Substitutions in a nanobody against a putative restriction endonuclease domain

The target is a putative restriction endonuclease domain-containing protein from Acidobacteriota, and the sequence used here may be only one domain of it. The site combines a loop near the N-terminus, a stretch of strands, and nearby helices and loops. Every binding outcome below is a computational estimate drawn from a predicted structure, and none has been measured.

Target sequence: MALPQQFLPTISAEQYLEIERFSETRHEFLDGVVYAMAGESPDHSTICYNLSGITHAQLSSKPCRGFSPNMKVRAGIGGLYAYPDLMIVCGEAQFHDEQGDVLLNPTVIFEVLSPSTEKYDRGEKFRRYRTEIESLQDYVLVSQDQLRVEHHHREADGAWSQSEAIGKDGVIVLNSIDCTVPLAEVYRNTEAAK

Starting nanobody: QVQLVETGGGLVQPGGSLRLSCAASGFTFGDEFMGWARQVPGKGLEWVSYIFDGALFFYQDSVKGRFTISRDNAKSTVYLQMNSLKPEDTAVYYCATVRMDFDTGSYSESWGQGTQVTVSS

Backbone model:
Amino acid sequence: MALPQQFLPTISAEQYLEIERFSETRHEFLDGVVYAMAGESPDHSTICYNLSGITHAQLSSKPCRGFSPNMKVRAGIGGLYAYPDLMIVCGEAQFHDEQGDVLLNPTVIFEVLSPSTEKYDRGEKFRRYRTEIESLQDYVLVSQDQLRVEHHHREADGAWSQSEAIGKDGVIVLNSIDCTVPLAEVYRNTEAAK
Amino acid sequence: QVQLVETGGGLVQPGGSLRLSCAASGFTFGDEFMGWARQVPGKGLEWVSYIFDGALFFYQDSVKGRFTISRDNAKSTVYLQMNSLKPEDTAVYYCATVRMDFDTGSYSESWGQGTQVTVSS
Repeated sequence: MALPQQFLPTISAEQYLEIERFSETRHEFLDGVVYAMAGESPDHSTICYNLSGITHAQLSSKPCRGFSPNMKVRAGIGGLYAYPDLMIVCGEAQFHDEQGDVLLNPTVIFEVLSPSTEKYDRGEKFRRYRTEIESLQDYVLVSQDQLRVEHHHREADGAWSQSEAIGKDGVIVLNSIDCTVPLAEVYRNTEAAK
Repeated sequence: QVQLVETGGGLVQPGGSLRLSCAASGFTFGDEFMGWARQVPGKGLEWVSYIFDGALFFYQDSVKGRFTISRDNAKSTVYLQMNSLKPEDTAVYYCATVRMDFDTGSYSESWGQGTQVTVSS
């Protein structure tokens, strides 16, 4: 007997959030379907720590704040709910509801790439972010296996440009939050830096 | 290759019980969607219950309180305990898994061959 090829079990975003708030492990949500997040490598963890330190130091005098990887982002009502590795909001943070655990308006999103998910981070996940998050100005993808950072930036006309920085002398400049992100500091104390 | 094999179906009288099992192979079992759907004669395919991990599970309203989904990750097996069975529960029951395809940003589905449950006096 042939089964429907695209019949999928779905739940509402409200059901997802209700259960996710009590879960011992994190799950992301896309269009009614939940999936588990991959485990974190030591280099992934160290890069996240370094990114937070670099941005925290430079944002102290600005109306911007950072959110750790336990904060969710919403890209479209009932669409994508995910946990970026670091989010920066300039101005007043806006949240899905009074629980304050789902951010709506990040200015910058950082993702540290894992081999199992990097195509998704470059592809469908970025497509959802750029189409559904009007506040988003920069999307930064940090490689784990080499000193390489991909930078996507929203231009004044709404188009997205791409650039990259490579090597220990590389630098990414985030004009939207007035931050400079040197690759030497991003990769400090990682295997990729040797 | 993903394989899902259902067992435990059969003929049972109204009010009776059955336990369906779904043995999974061909992937790392533990952190993916697993579920049971049924093909009811004249009604098409409908989801019955889902489980993602030990704490995240759902039931169709018509089976709440009568059916219990569970999983045993050490045995790579999902169960559906069906109690207080009714004639309207008569269907082919399918085990399924849904996994994110991170290459495409879409979902990959795998289904078992199904097991018949008949509730009849």

Both chains are numbered sequentially, without an antibody numbering scheme. In the starting model, the binder's framework residues L45, W47 and W111 gather around the target's F7. The binder's CDR2 lies against the target's I11, I19 and V34, while CDR3 spans from the target's L8 to Y35 and Y120. Each step is made on the running best and compared with it.

The first step is F102V, in the binder's CDR3, and predicted binding is weaker. The original phenylalanine rests against the target's Y35, T117 and Y120, and its backbone hydrogen-bonds to the backbone of Y120. With valine, the complex cannot be modelled confidently, so there are no new contacts to read. A short, branched side chain may be unable to reach both tyrosines.

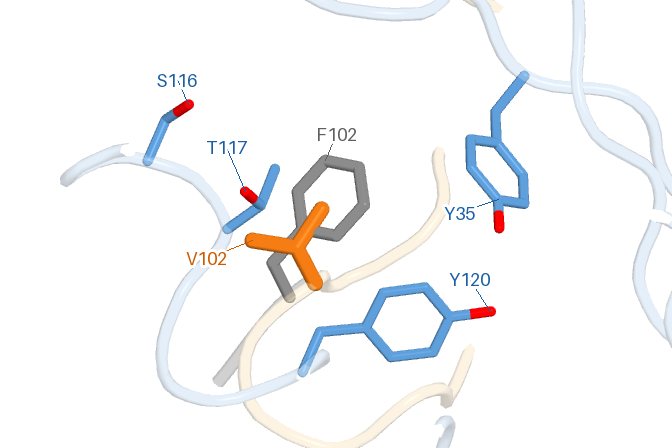
F102V near the target's Y35, T117 and Y120, with the variant laid onto the earlier pose, the old side chain gray, the new one orange and target residues blue. The close-ups each come from a single predicted structure, whose polar contacts are dashed; the text counts only contacts that most of the models share.

Next comes F102L, which weakens predicted binding. Again no reliable pose emerges. Leucine is longer than valine and also hydrophobic, so the result suggests that a flat aromatic ring suits the target's Y35 and Y120 better than an aliphatic group does.

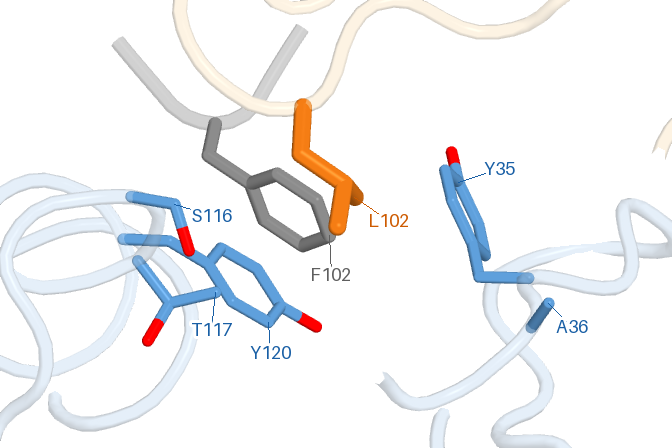
F102L beside the target's Y35, T117 and Y120.

With V98F, also in CDR3, predicted binding is weaker. The valine touches the target's L8 and P9, whereas the phenylalanine variant has no dependable placement. A ring may be too bulky this close to the target's N-terminal loop.

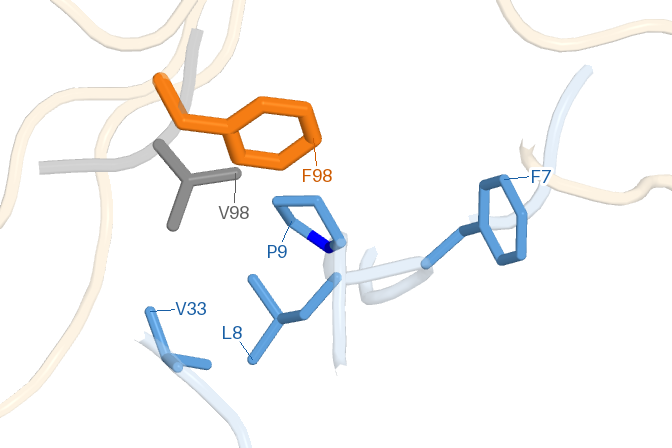
V98F with the target's F7, L8, P9 and V33.

The following step pairs F58W in CDR2 with E109F in CDR3, and predicted binding weakens. F58 originally meets the target's I11 and I19, while E109 lies along Q6, F7 and L8 and hydrogen-bonds to the backbone of F7. The variant's pose is uncertain. Both substitutions add bulk and one removes a polar side chain, but their effects cannot be separated.

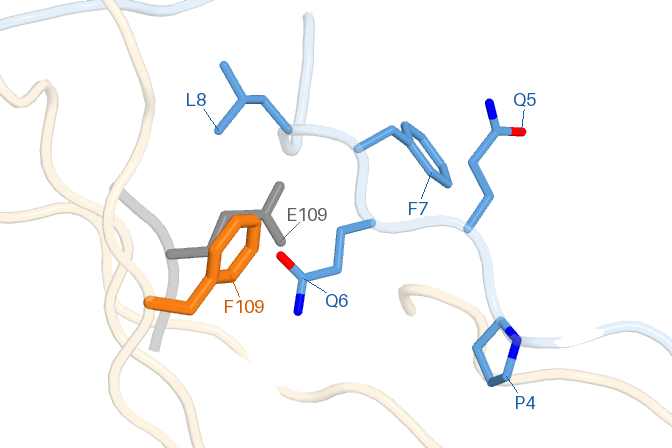
E109F alongside the target's P4 through L8.

E109N leaves predicted binding about the same. Asparagine keeps the hydrogen bond to the target's F7 backbone and adds a backbone-to-backbone bond with Q5, but no longer touches Q6 or L8. Elsewhere, the binder's W47 and Y107 gain hydrogen bonds and its D103 forms a salt bridge with the target's K119, while F58 loses the target's I19 and V98 loses L8. The polar gains may be offset by the lost hydrophobic contact. The glutamate stays.

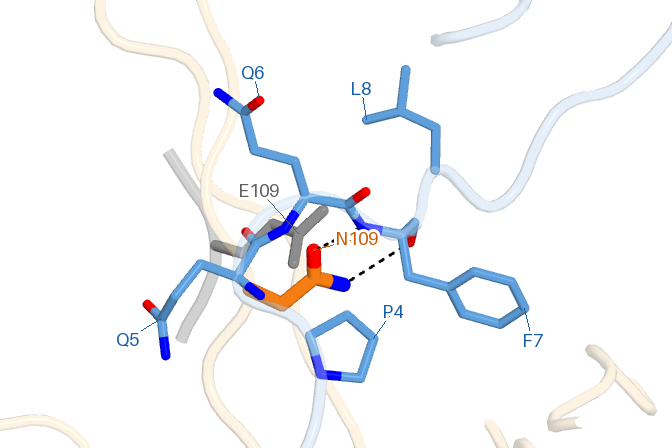
E109N beside the target's Q5, Q6, F7 and L8.

After F58L, predicted binding is essentially unchanged. Leucine still touches the target's I11 but not I19, and the binder's W47, V98 and M100 each give up some contact. The ring at position 58 therefore seems dispensable if a hydrophobic side chain remains. The substitution is not kept.

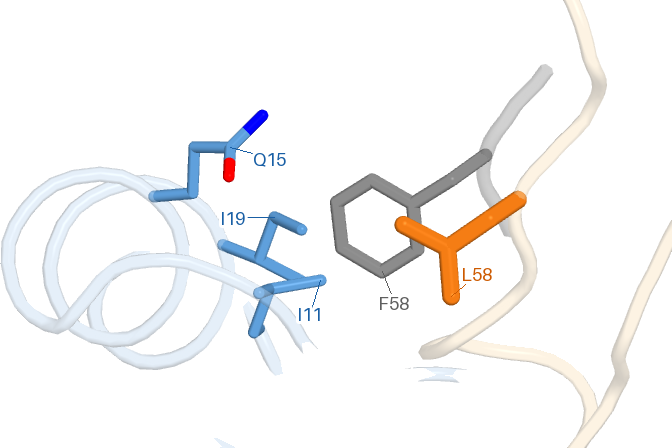
F58L near the target's I11, Q15 and I19.

E109Q makes predicted binding stronger. Glutamine preserves the hydrogen bond to the target's F7 backbone and the contact with L8, though it lies less closely against Q6 and F7. The binder's F58 also loses the target's I19, and M100 loses Y120, so the contacts do not explain the gain. Since asparagine brought no benefit, removing the charge seems insufficient by itself. A neutral amide with glutamate's reach may be what suits this exposed backbone. E109Q enters the running best.

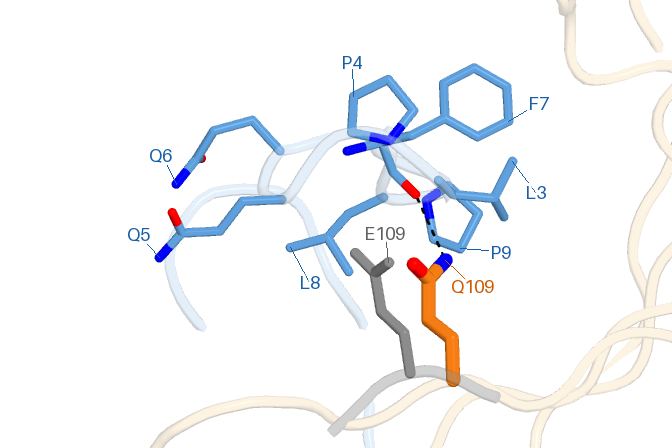
E109Q along the target's L3 through P9.

On this new background, F102L gives weaker predicted binding. This time there is a pose to inspect: leucine touches the target's Y35, T117 and Y120, as phenylalanine does, but the backbone hydrogen bond to Y120 is gone. The binder's Y107 also loses a bond to the target's V33 backbone, while D53 and M100 gain contact with the target's H27 and Y120, respectively. The ring may help hold CDR3 where its backbone can pair with the target's.

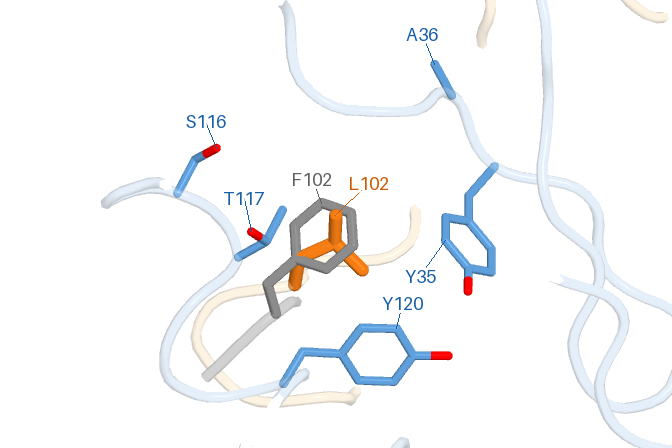
F102L with the target's Y35, S116, T117 and Y120.

Y50S in CDR2 and Y107E in CDR3 together make predicted binding much weaker. In the running best, Y50 covers the target's P9 and I11 and hydrogen-bonds to the T10 backbone, while Y107 covers L8 and V33 and bonds to the V33 backbone. Serine instead bonds to the target's F7 backbone, and glutamate only grazes L8. The whole binder shifts, and despite some new contacts, its L45 leaves the target's F7 and its W47 leaves L8 and P9. Replacing rings with a small polar group and a charge probably suits this hydrophobic surface poorly, though neither substitution can be blamed alone.

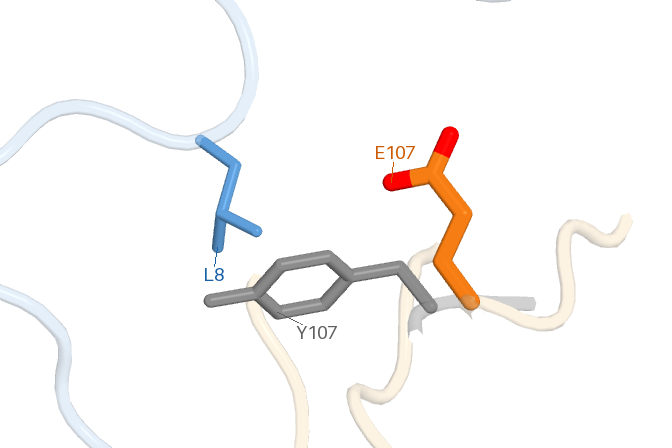
Y107E near the target's L8, with the old binder laid onto the new pose.

The next step combines F33Y in CDR1 with G54D in CDR2, and predicted binding is stronger. Where phenylalanine touched only the target's P9, tyrosine also reaches V33 and V34. Neither glycine nor aspartate at position 54 makes a lasting contact. Nearby, the binder's D31 meets the target's A36 and its A55 meets S23. The wider reach of tyrosine is a plausible cause, but aspartate could act through the shape of CDR2, so the credit belongs to the pair. Both join E109Q in the running best.

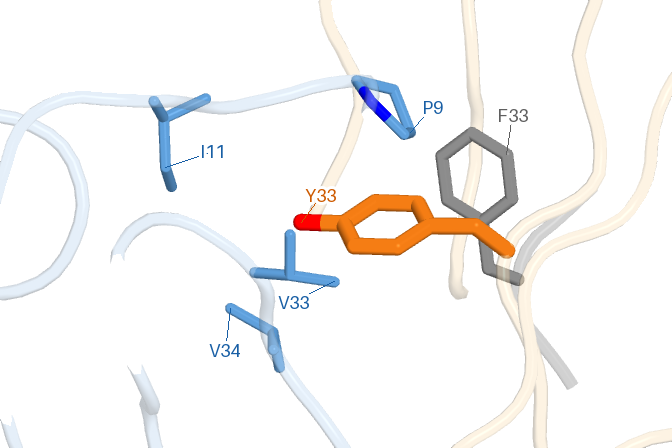
F33Y among the target's P9, I11, V33 and V34.

When V98Y and F102L are made together, predicted binding is far weaker. Tyrosine at 98 keeps the target's L8 and P9 and adds V33, while leucine at 102 loses T117 and the backbone bond to Y120. The binder's Y33 leaves the target's P9 and bonds to the V34 backbone, and its Y107 loses contact with L30 and its bond to V33. The disturbance thus spreads to neighbouring binder residues, but this step alone cannot apportion it.

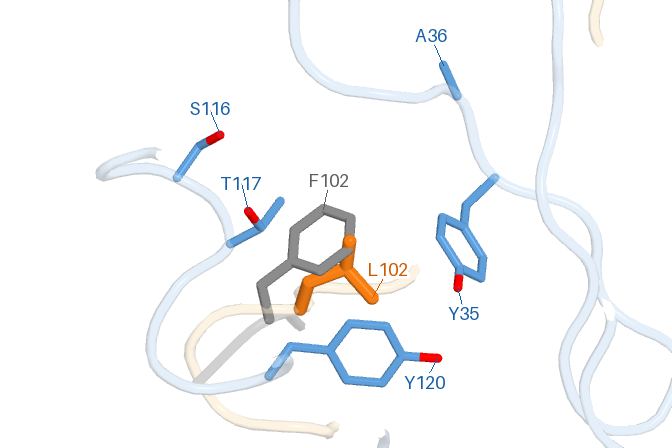
F102L, from the paired substitution, near the target's Y35, T117 and Y120.

F102L by itself weakens predicted binding, though less than the pair does. Leucine again keeps the target's Y35 and Y120 while losing T117 and the backbone hydrogen bond. A new bond from the binder's Y33 to the target's V34 backbone apparently does not compensate. Phenylalanine remains in place.

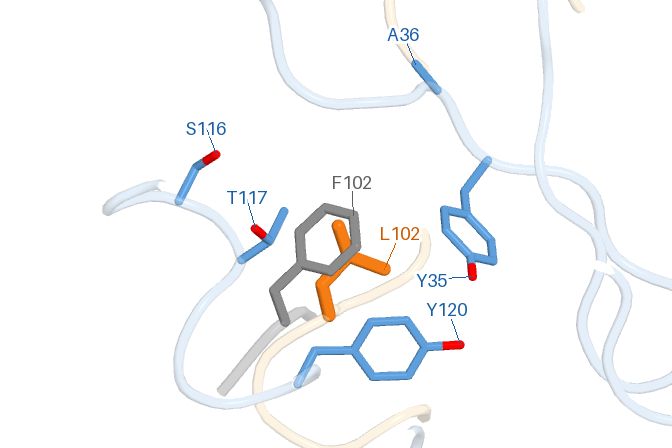
F102L alone, with the target's Y35, A36, T117 and Y120.

With V98Y alone, predicted binding is much weaker, so this substitution is enough to cause a large loss. Tyrosine touches the target's L8 and P9 just as valine does, and the differences lie around it. The binder's Y33 loses the target's P9, D31 loses A36, and F102 loses its backbone bond to Y120. This happens even as Y33 bonds to the V34 backbone and F58 gains I11 and I19. As with phenylalanine at 98, the ring may crowd the interface and push its neighbours out of place.

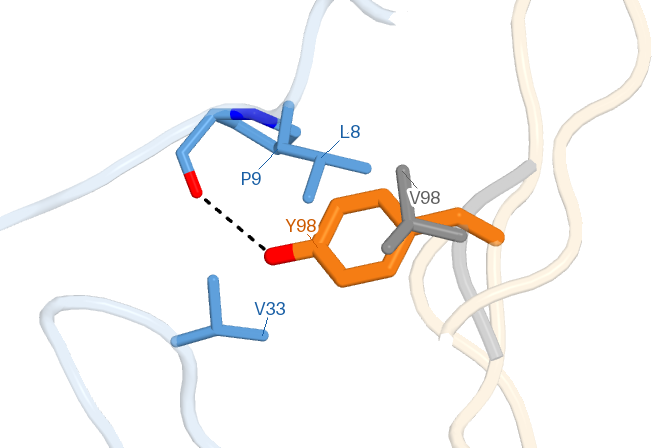
V98Y beside the target's L8, P9 and V33.

Y50H and Y107F, made together, strengthen predicted binding. Histidine keeps the target's P9 but gives up I11 and the bond to the T10 backbone. Phenylalanine at 107, lacking a hydroxyl, makes no bonds to the target's L30 and V33 backbones, yet still lies against both residues and trades L8 for Y35. The binder's M100 loses the target's L30. These contacts do not clearly account for the gain, and neither substitution is tested alone. Unlike serine and glutamate, both new residues retain a ring, which suggests that covering this surface matters more than the tyrosines' hydrogen bonds. Both are carried forward.

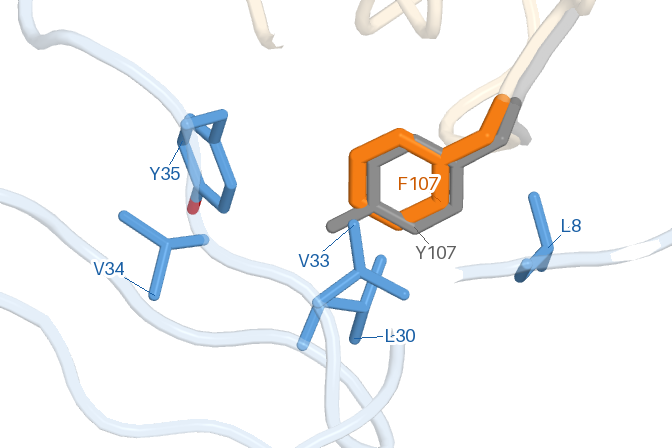
Y107F among the target's L8, L30, V33, V34 and Y35.

V98Y, made on the updated running best, gives far weaker predicted binding. Tyrosine still meets the target's L8 and P9, and the binder's D31 again loses A36. The binder's L56 gains the target's H27, and F58 gains I11 and I19, so added contact is no guarantee of a better prediction. The contacts do not explain the size of the loss, but crowding at position 98 remains a reasonable inference.

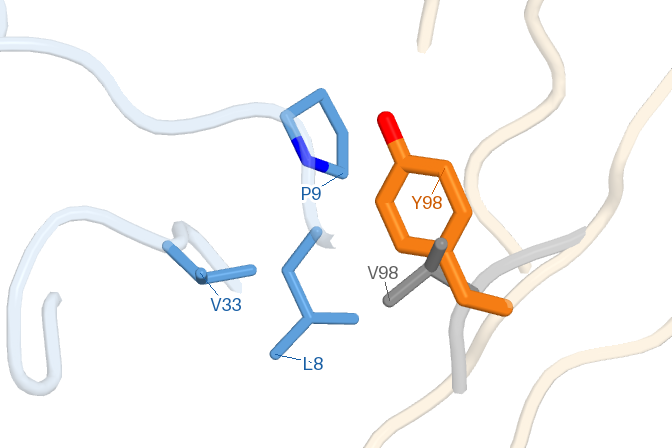
V98Y with the target's L8, P9 and V33.

For L56E in CDR2, predicted binding hardly changes. Leucine lies against the target's I19 and V34, whereas glutamate merely brushes I19. The binder's W47 gains a bond to the target's L8 backbone, F52 gains V34 and F57 gains I11, while D31 and A55 lose their partners. Neighbouring residues may be making up for the missing leucine. The running best keeps L56.

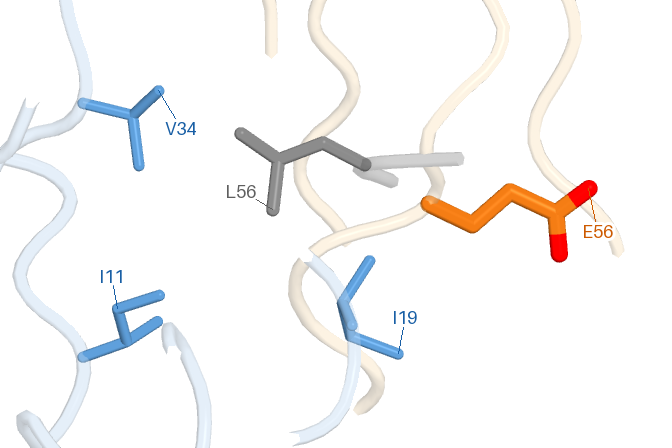
L56E near the target's I11, I19 and V34.

The best design overall carries F33Y, Y50H, G54D, Y107F and E109Q. Its predicted binding is far stronger than that of the starting nanobody, and its interface is modelled with confidence.

Final nanobody: QVQLVETGGGLVQPGGSLRLSCAASGFTFGDEYMGWARQVPGKGLEWVSHIFDDALFFYQDSVKGRFTISRDNAKSTVYLQMNSLKPEDTAVYYCATVRMDFDTGSFSQSWGQGTQVTVSS

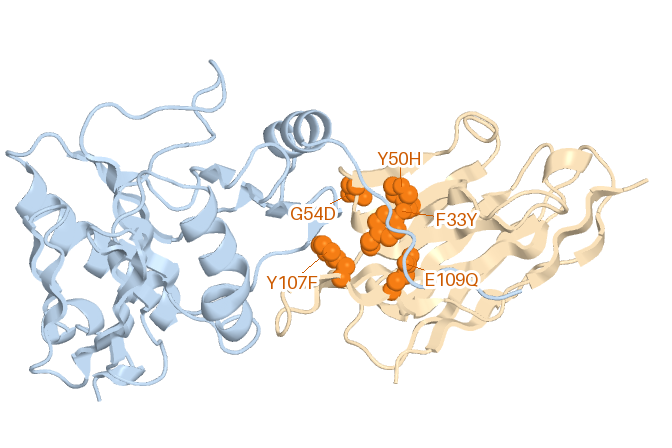
The final complex, with the target pale blue, the binder pale orange and side chains that differ from the start as orange spheres.

The predictions favor a binder that covers this target's hydrophobic surface while pairing with its exposed backbone. The framework's L45, W47 and W111 surround the target's F7, although they were never varied. Position 102 is best served by phenylalanine, set against the target's Y35, T117 and Y120 with its backbone bond intact. Position 98 calls for a compact hydrophobic residue such as valine beside the target's L8 and P9, and position 109 for glutamine along the F7 backbone. Rings are favored over the target's P9, from Y33 and H50, and over L30, V33 and Y35, from F107, with the caveat that each arrived as part of a pair, Y33 alongside D54. Positions 56 and 58 appear more tolerant. The predictions argue against an aromatic residue at 98, valine or leucine at 102, tryptophan at 58 combined with phenylalanine at 109, and serine at 50 combined with glutamate at 107.